# Editing a nanobody against endoribonuclease YbeY

The target was endoribonuclease YbeY from Gammaproteobacteria: MPLNIFNNTDLDIHSFKSEMDKLVDKLLKDMHSKKNVNLNIVDDAEMQKLNKTFRNKDMPTNVLAFPNIGIGADDELGDIAINTDAVIRESNQQNITTRDRFLHLLAHGTLHLFGYDHKENTEAEAMEELEIKYLKDFNIRNPYTYEI

The starting binder was a 125-residue nanobody (VHH): QVQLVESGGGSVQAGGSLRLSCAASGNTDRLLDMGWFRQGPGKEREGVASILVVFDRKYYTDSVKGRFTISQDNAKNTIYLQMNSLKPEDTAMYFCAGADPRKRYPNYLESFDYWGRGTQVTVSS

A model of the two together, with the target as the first chain:
């Protein structure tokens, strides 16, 4: 399986693990990649440390992506960190399941590993359209309608 | 700024072992990746091993897998390279390098902005 999971929390993800695998596999196949993705499941405290290191912001966030620059690691795309505390809060705020929010953040992080970004409006629209497309296959409605 | 200082180089016969150390000082909390590179006589600099420090994710070039081990001691801001079963082909100047997380390029040599002065490793037959 191209998705490697390192769970540093007590959150049980077994109920949607097969969907996580299918989502990442679909993204990799569509991008013509045979590389692996490393997913690190973390809490607020650990994400705060990661965000300080990666973006110089001493606060937690929901997802971070770490493109691979490792020596001799041609078979790895990179690492993703997803914050379960943020998943729980945001799913409650948006009145969606933790599964739906987790799969969205996983798609988002994986697209970042492929070099997608949302710093400019045209890039954001392209990335959001892809996220909507992939989430639709998992019966997840457009996540960007929740923000209105 | 970040400063990287290597130590542990020297001369050894083939089959022997050496352990390199790289101590980081300065604004070390900005180092996401650290690694070891080497440059042999008349050759281009090449990557040997690297570590994504926040996840302890370790990577090796094919020619050293099973013989070399990268490790870290976060309390000392230090990485190590344990080199076992050394071969004459491992003879090179070994450099410690660090990557700023805000400069991630497709080519890993371009992603590493901080470099030590290097330490010589000589493996005789």
């Amino acid at each position: 399986m191209p998705l490697n999971i390192f769970n540093n929390t007590d959150l049980d993800i077994h109920s949607f693990k097969s969907e996580m695998d299918k989502l990442v596999d679909k993204l990799l196949k569509d991008m013509h990649s045979k590389k692996n993705v490393n997913l690190n499941i973390v809490d607020d405290a650990e994400m705060q440390k990661l965000n300080k290191t990666f973006r110089n912001k001493d606060m937690p966030t929901n997802v971070l992506a770490f493109p691979n620059i490792g020596i001799g690691a041609d078979d790895e795309l990179g690492d993703i960190a997803i914050n379960t505390d943020a998943v729980i809060r945001e799913s409650n705020q948006q009145n969606i399941t933790t599964r739906d929010r987790f799969l969205h953040l996983l798609a988002h992080g994986t697209l970042h590993l492929f070099g997608y970004d949302h710093k400019e409006n045209t890039e954001a629209e392209a990335m959001e359209e892809l996220e909507i497309k992939y989430l639709k296959d998992f019966n997840i409605r457009n996540p960007y309608t929740y923000e209105i | 700024q970040v400063q990287l200082v290597e130590s542990g180089g020297g001369s050894v016969q083939a089959g022997g072992s050496l352990r390199l150390s790289c101590a980081a000082s300065g604004n070390t909390d900005r180092l996401l990746d650290m690694g070891w590179f080497r440059q042999g006589p008349g050759k281009e600099r090449e990557g040997v091993a690297s570590i994504l420090v926040v996840f302890d994710r370790k990577y090796y070039t094919d020619s050293v897998k099973g013989r070399f081990t990268i490790s870290q001691d976060n309390a000392k801001n230090t990485i190590y390279l344990q080199m076992n079963s050394l071969k004459p082909e491992d003879t090179a100047m070994y450099f410690c390098a660090g990557a700023d997380p805000r400069k991630r390029y497709p080519n890993y040599l371009e992603s590493f902005d901080y470099w030590g002065r290097g330490t010589q490793v000589t493996v005789s037959s």

The site on YbeY combined a helix bearing Leu50, Thr53 and Phe54, strands bearing Phe6, Asn38, Asn40, Phe66 and Asp79, and a loop containing Ile69, Gly70 and Ile71. The nanobody's CDR1 lay beside the helix, CDR2 reached across the strands, and CDR3 lay mainly against the loop. Residues are numbered sequentially along each chain, without an antibody numbering scheme.

Each variant was compared with the parent sequence, meaning the best design up to that point. All structures, and all gains, losses and ties, were computed rather than measured.

## 1. K58T/Y108P

The K58T/Y108P variant ranked better and became the parent sequence. In CDR2, neither Lys58 nor its threonine replacement made lasting contact with YbeY. In CDR3, Tyr108 had rested against target Ile69 and Ile71, whereas proline kept only Ile71. Proline restricts the backbone and may have steadied the loop, but the contacts did not explain the gain, and neither edit was tested alone.

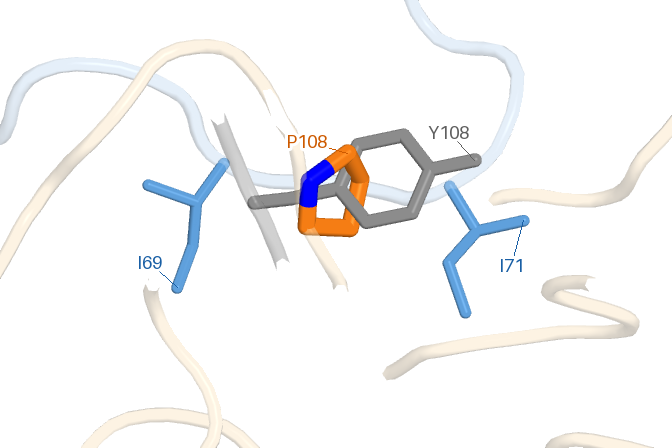
Y108P is shown beside target Ile69 and Ile71, with the old side chain in gray, the new one in orange and target residues in blue. The close-ups each come from a single predicted structure, whose polar contacts are dashed; the text goes by what most predictions agree on, which may be fewer bonds.

## 2. D33L/R104L

D33L/R104L was predicted to be very harmful. In CDR1, Leu33 kept the aspartate's contact with target Ile69 and added Gly70. In CDR3, Leu104 touched target Phe54, Pro67 and Ile69, but could not reproduce the arginine's hydrogen bond to the Pro67 backbone. A backbone hydrogen bond between binder Tyr60 and target Ile71 also disappeared. The added nonpolar contact apparently did not make up for the disturbance along the target loop.

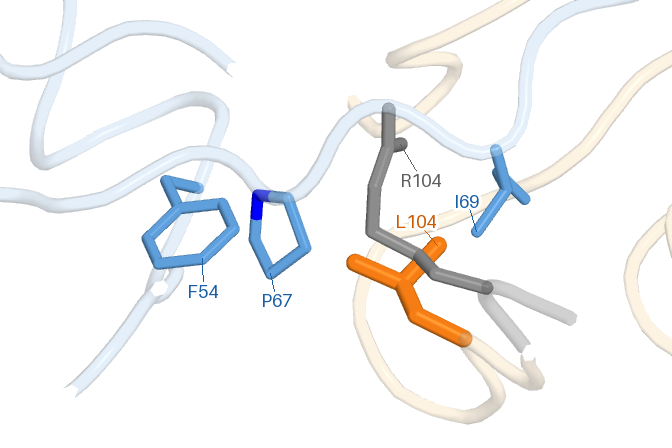
R104L is shown with target Phe54, Pro67 and Ile69.

## 3. R30S/L32I

Two CDR1 edits, R30S/L32I, gave a variant that ranked worse. In the parent sequence, Arg30 hydrogen-bonded to the backbone of target Thr53 and lay against Asn56, while the short serine only grazed Thr53. Ile32 preserved the leucine's contacts with target Phe54 and Phe66 and added Thr53. Either the shorter reach at position 30 or the altered branching at 32 could have been responsible.

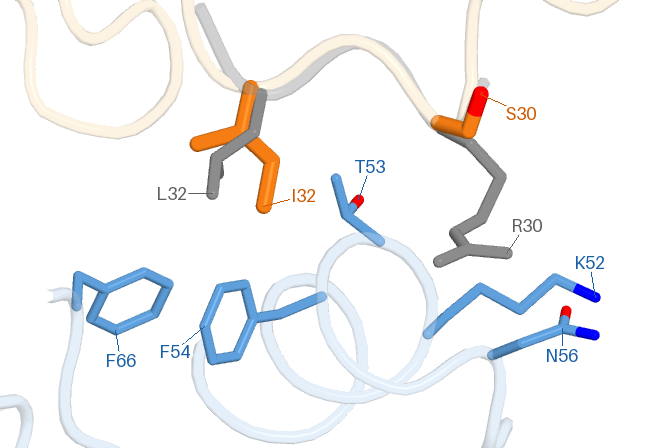
R30S and L32I are shown with target Lys52, Thr53, Phe54, Asn56 and Phe66.

## 4. F55K/R57Q

With F55K/R57Q in CDR2, the design ranked far worse. Binder Phe55 had nestled among target Asn40, Leu50, Phe66 and Asp79. Binder Arg57 had lain against Phe6 and Asn38, hydrogen-bonded to Asn40 and formed a salt bridge with Asp79. The variant could not be placed reliably on YbeY. Putting a charge into a partly hydrophobic patch and removing the partner of an acidic residue were both plausible causes.

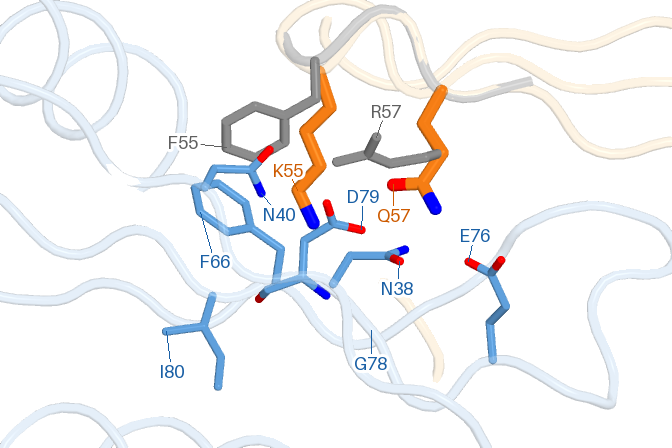
F55K and R57Q, superimposed on the parent's pose, are shown with target residues including Asn38, Asn40, Phe66 and Asp79.

## 5. V54W/P101A

The predicted effect of V54W/P101A was harmful. In CDR2, Val54 had touched target Leu50 and Thr53; tryptophan spread over Lys49, Leu50 and Phe54 and hydrogen-bonded to Glu46. In CDR3, Ala101 retained the proline's contact with target Phe54. However, binder Arg30 lost its contacts and binder Tyr59 lost its hydrogen bond to target Glu76. The bulky ring may have shifted the binder, or losing proline may have loosened CDR3.

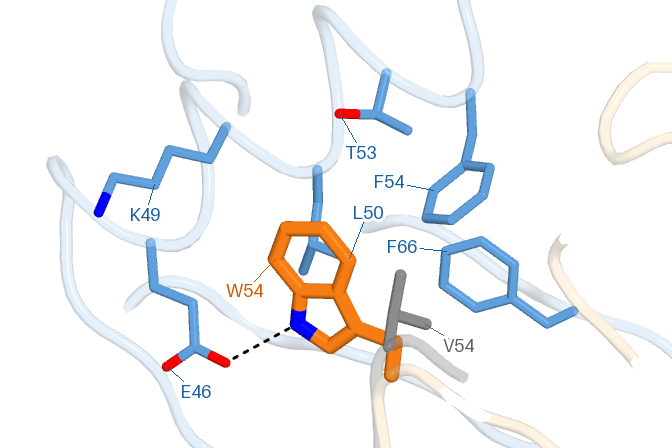
V54W is shown with target Glu46, Lys49, Leu50, Thr53, Phe54 and Phe66.

## 6. R57K/P108I

R57K/P108I ranked far below the parent sequence. Binder Lys57 kept the salt bridge with target Asp79 but lost the arginine's contacts with Phe6, Asn38 and Asn40. Binder Ile108 touched target Ile71, as proline had. Arginine's flat guanidinium group can pack and donate hydrogen bonds in several directions at once, so charge alone was probably insufficient here. The edit at 108 may also have contributed, since nearby Arg104 lost contacts with the target.

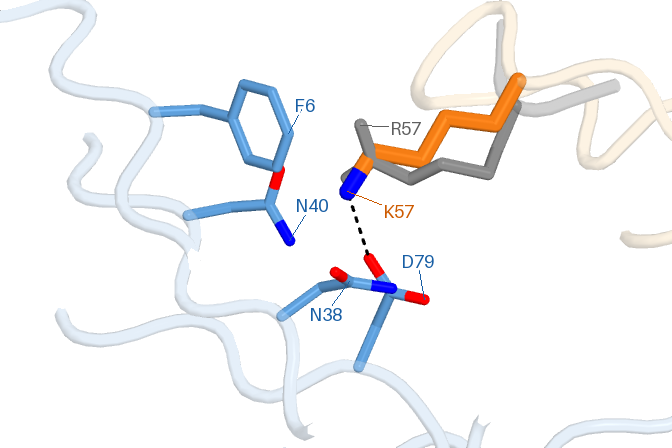
R57K is shown with target Phe6, Asn38, Asn40 and Asp79.

## 7. V53I

V53I was predicted to be harmless, ranking about level with the parent sequence, which was retained. Neither side chain at this CDR2 position made persistent contact with YbeY, so the extra carbon presumably had little influence on the interface.

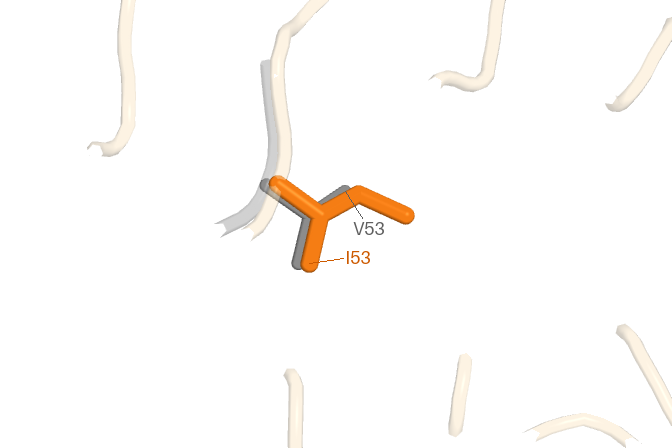
V53I is shown with no target residue close enough to be drawn.

## 8. L52N

The single CDR2 edit L52N ranked much worse. Leucine had packed against target Asp79, which asparagine scarcely reached. Binder Val54 also shifted from target Leu50 to Phe54, and binder Arg30 lost its contacts. Although a polar side chain might seem a natural neighbor for aspartate, the result suggested that leucine's nonpolar shape helped seat CDR2.

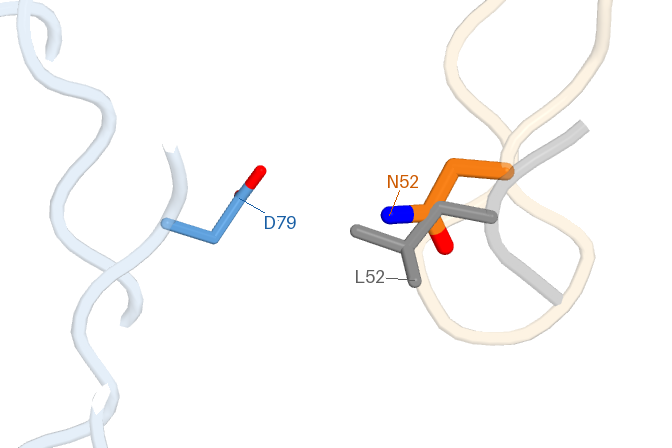
L52N is shown with target Asp79.

## 9. S111R/F112Q

In CDR3, S111R/F112Q was predicted to be strongly harmful. Arg111 still touched target Ile69, as serine had, but Gln112 gave up the phenylalanine's contact with it. Binder Asp33 also left Ile69, and binder Asp62 came near the like-charged target Asp75. A long charged side chain and a polar amide may have made poor surroundings for the hydrophobic isoleucine, though their effects could not be separated.

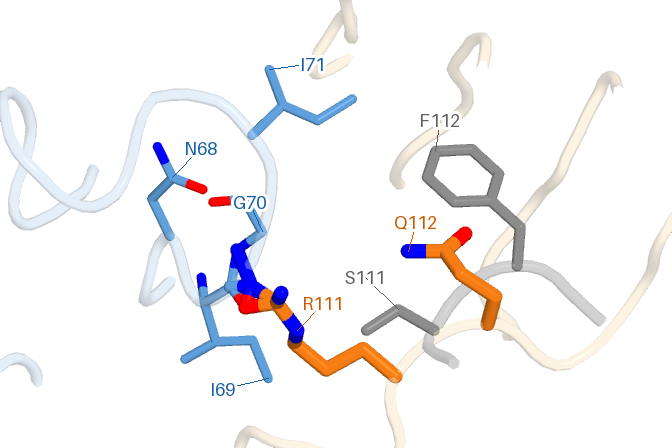
S111R and F112Q are shown with target Asn68, Ile69, Gly70 and Ile71.

## 10. V53I/S111N

V53I/S111N ranked better, and both edits were carried into the new parent sequence. Binder Ile53 again stayed clear of the target. Binder Asn111 kept the serine's packing against target Ile69 and added a hydrogen bond to its backbone. Because V53I alone had been neutral, S111N was the likely source of the gain, its amide reaching a backbone group that serine had not engaged.

Elsewhere, binder Leu52 gained contact with target Phe66, and binder Tyr59 hydrogen-bonded to Asp79. The improvement came despite the loss of binder Arg30's contacts and of a hydrogen bond from binder Ser50 to target Ile71.

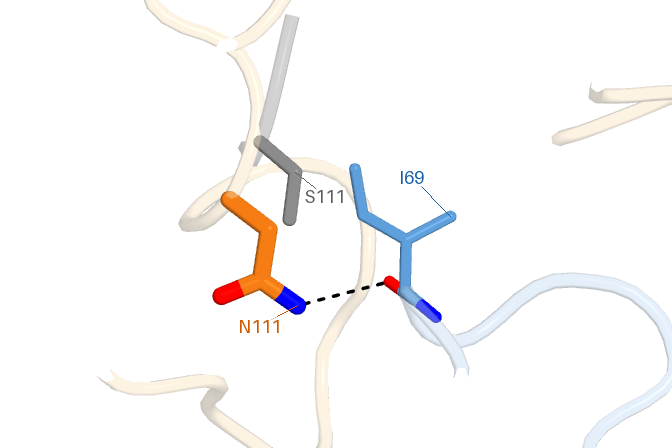
S111N is shown with target Ile69.

## 11. A99V/R104L

A large drop in rank followed A99V/R104L in CDR3. Val99 pressed against target Ile69, which alanine had only brushed, but Leu104 lost the arginine's packing on Pro67 and nearly all contact with Ile69. Binder Asn111 lost its hydrogen bond, and binder Phe112 left Ile69. Valine may have crowded this region, although R104L had now appeared in two poor variants, making it a suspect as well.

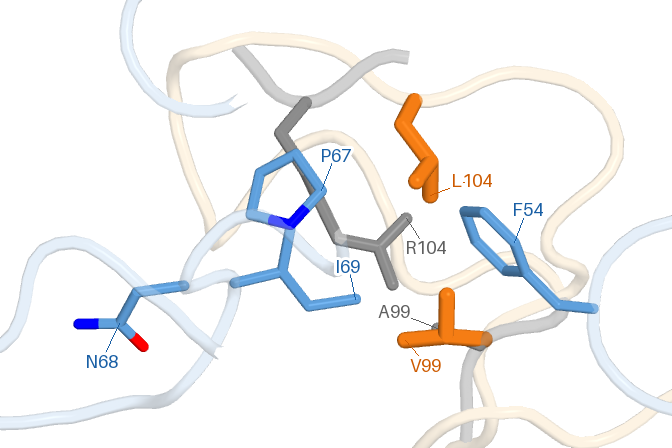
A99V and R104L are shown with target Phe54, Pro67, Asn68 and Ile69.

## 12. Y59F/F112V

Y59F/F112V ranked about the same as the parent sequence and was not adopted. In CDR2, Phe59 stayed against target Glu76 but lost contact with Ile71 and, lacking a hydroxyl, the hydrogen bond to Asp79. In CDR3, Val112 no longer reached target Ile69, which binder Ser50 now touched. Neither the hydroxyl at 59 nor the ring at 112 therefore appeared essential.

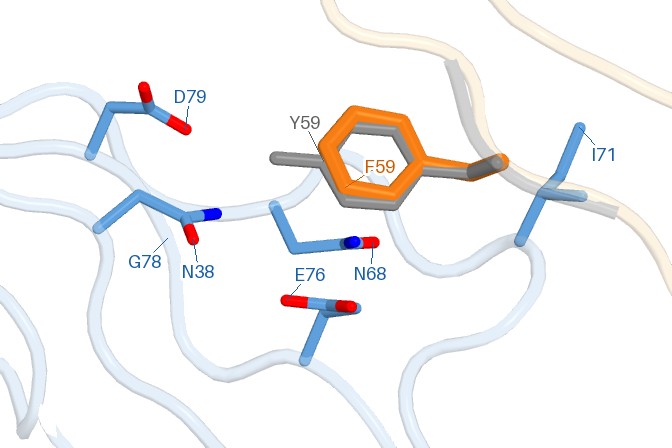
Y59F is shown with target residues including Ile71, Glu76 and Asp79.

## 13. F55S/F112S

For F55S/F112S, the prediction was severely harmful, and no dependable binding arrangement emerged. Serine was too small and polar to replace binder Phe55 against target Leu50 and Phe66, or binder Phe112 against Ile69. Since the preceding variant had tolerated losing the contact at 112, position 55 was the likelier cause, though this was not isolated.

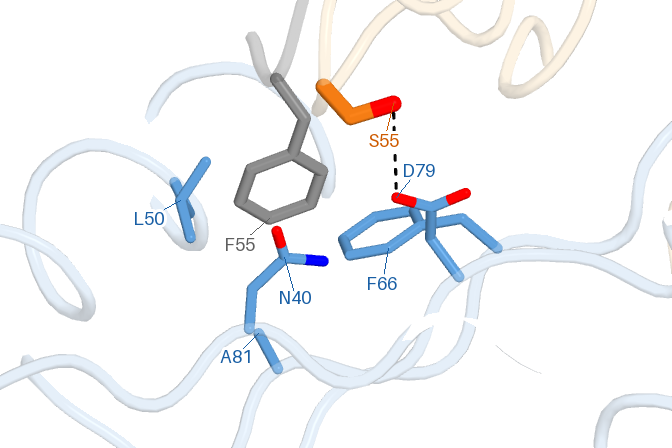
F55S is shown with target Asn40, Leu50, Phe66, Asp79 and Ala81.

## 14. R57I/P101F

The R57I/P101F variant ranked far worse, and its position on YbeY was uncertain. Isoleucine could supply neither binder Arg57's salt bridge to target Asp79 nor its hydrogen bond to Asn40. Phenylalanine added considerable bulk where binder Pro101 had met target Phe54. Either change might have disrupted the fit.

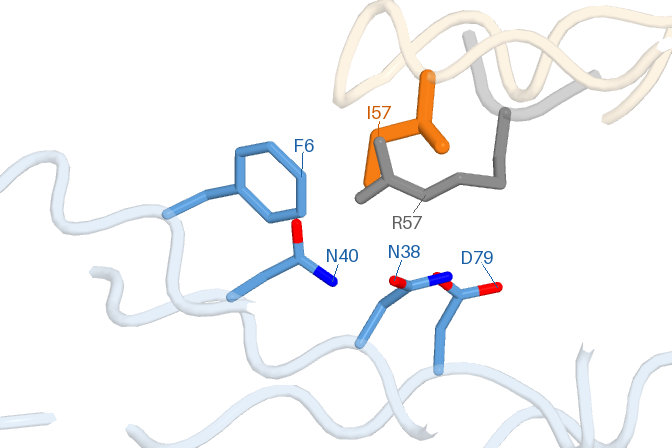
R57I is shown with target Phe6, Asn38, Asn40 and Asp79.

## 15. L52I/N111G

L52I/N111G also ranked much worse, with no well-defined complex. Binder Leu52 had fitted against target Phe66 and Asp79; isoleucine is equally nonpolar but branches closer to the backbone, which may have spoiled that fit. Glycine removed the binder side chain that had hydrogen-bonded to target Ile69 and probably made CDR3 more flexible.

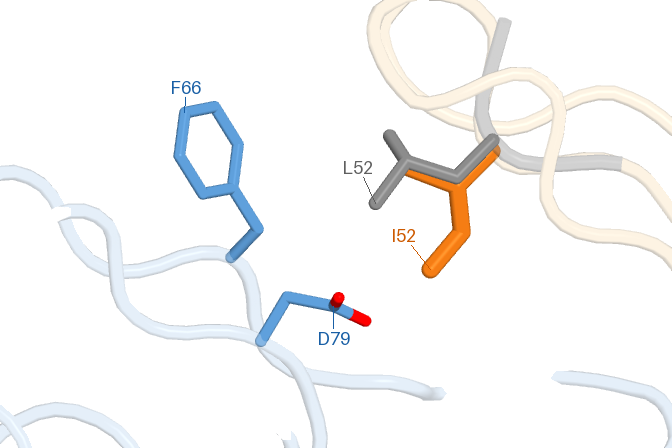
L52I is shown with target Phe66 and Asp79.

## 16. F55I/N111P

F55I/N111P was predicted to be highly harmful, and the model found no convincing placement. Isoleucine kept binder position 55 hydrophobic but lacked the broad ring that had spanned target Asn40, Leu50, Phe66 and Asp79. Proline at binder position 111 removed the amide that had bonded to target Ile69 and may have distorted CDR3. Their separate costs remained unknown.

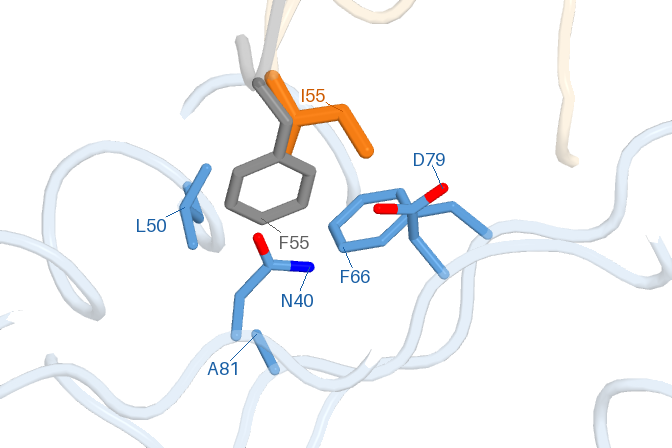
F55I is shown with target Asn40, Leu50, Phe66, Asp79 and Ala81.

## 17. R102G

The CDR3 edit R102G was predicted to be helpful and was kept. Neither arginine nor glycine made sustained contact with YbeY, although binder Arg30 regained its hydrogen bond to the backbone of target Thr53. Removing a charge or freeing the backbone may have let the loops settle differently, but no direct contact explained the gain.

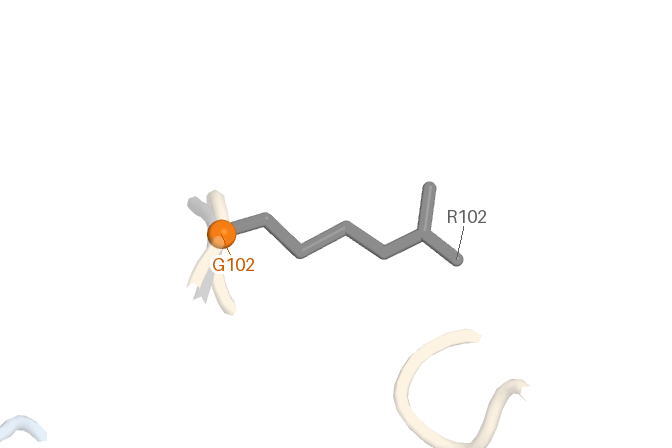
R102G is shown with no target residue near enough to be drawn.

## The resulting design

The best design carried V53I/K58T/R102G/Y108P/S111N. It ranked far better than the starting nanobody, and its interface was predicted with confidence.

Its sequence was: QVQLVESGGGSVQAGGSLRLSCAASGNTDRLLDMGWFRQGPGKEREGVASILIVFDRTYYTDSVKGRFTISQDNAKNTIYLQMNSLKPEDTAMYFCAGADPGKRYPNPLENFDYWGRGTQVTVSS

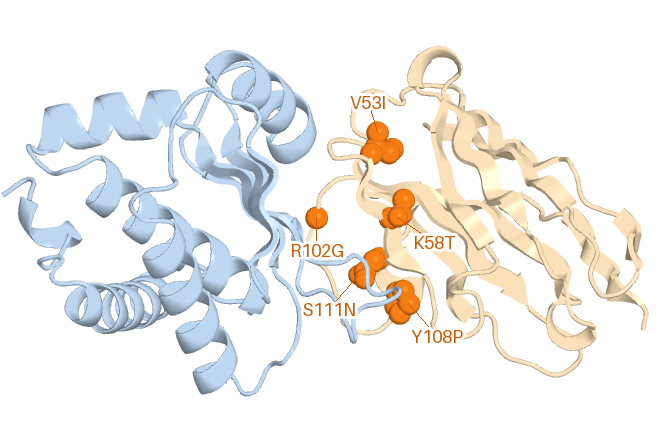
The final complex is shown with the target in pale blue, the binder in pale orange and the side chains that differ from the start as orange spheres.

## What the predictions favored against YbeY

On the target's strands and adjoining helix, the predictions favored three CDR2 side chains: leucine at 52 against Phe66 and Asp79, an aromatic ring at 55 against Leu50 and Phe66, and arginine at 57 engaging Asn40 and Asp79. Every variant that altered one of these ranked far worse, even with a conservative replacement, though only L52N was tested alone.

Along the target loop, they favored nonpolar packing around Ile69 and Ile71 combined with a hydrogen bond to the backbone. Binder Asn111 supplied that bond, Arg104 lay along Pro67 and Ile69, and Pro108 met Gly70 and Ile71. Near the helix, the favored designs kept binder Arg30, Leu32, Val54 and Pro101, with the evidence again coming from paired edits.

Binder positions 53, 59 and 112 tolerated the hydrophobic replacements tried, and glycine at 102 helped without a direct contact. The predictions argued against a polar residue at 52, giving up the ring at 55 or the guanidinium at 57, and placing leucine at 104. Adding bulk to gain new contacts did not pay in variants where established ones were lost.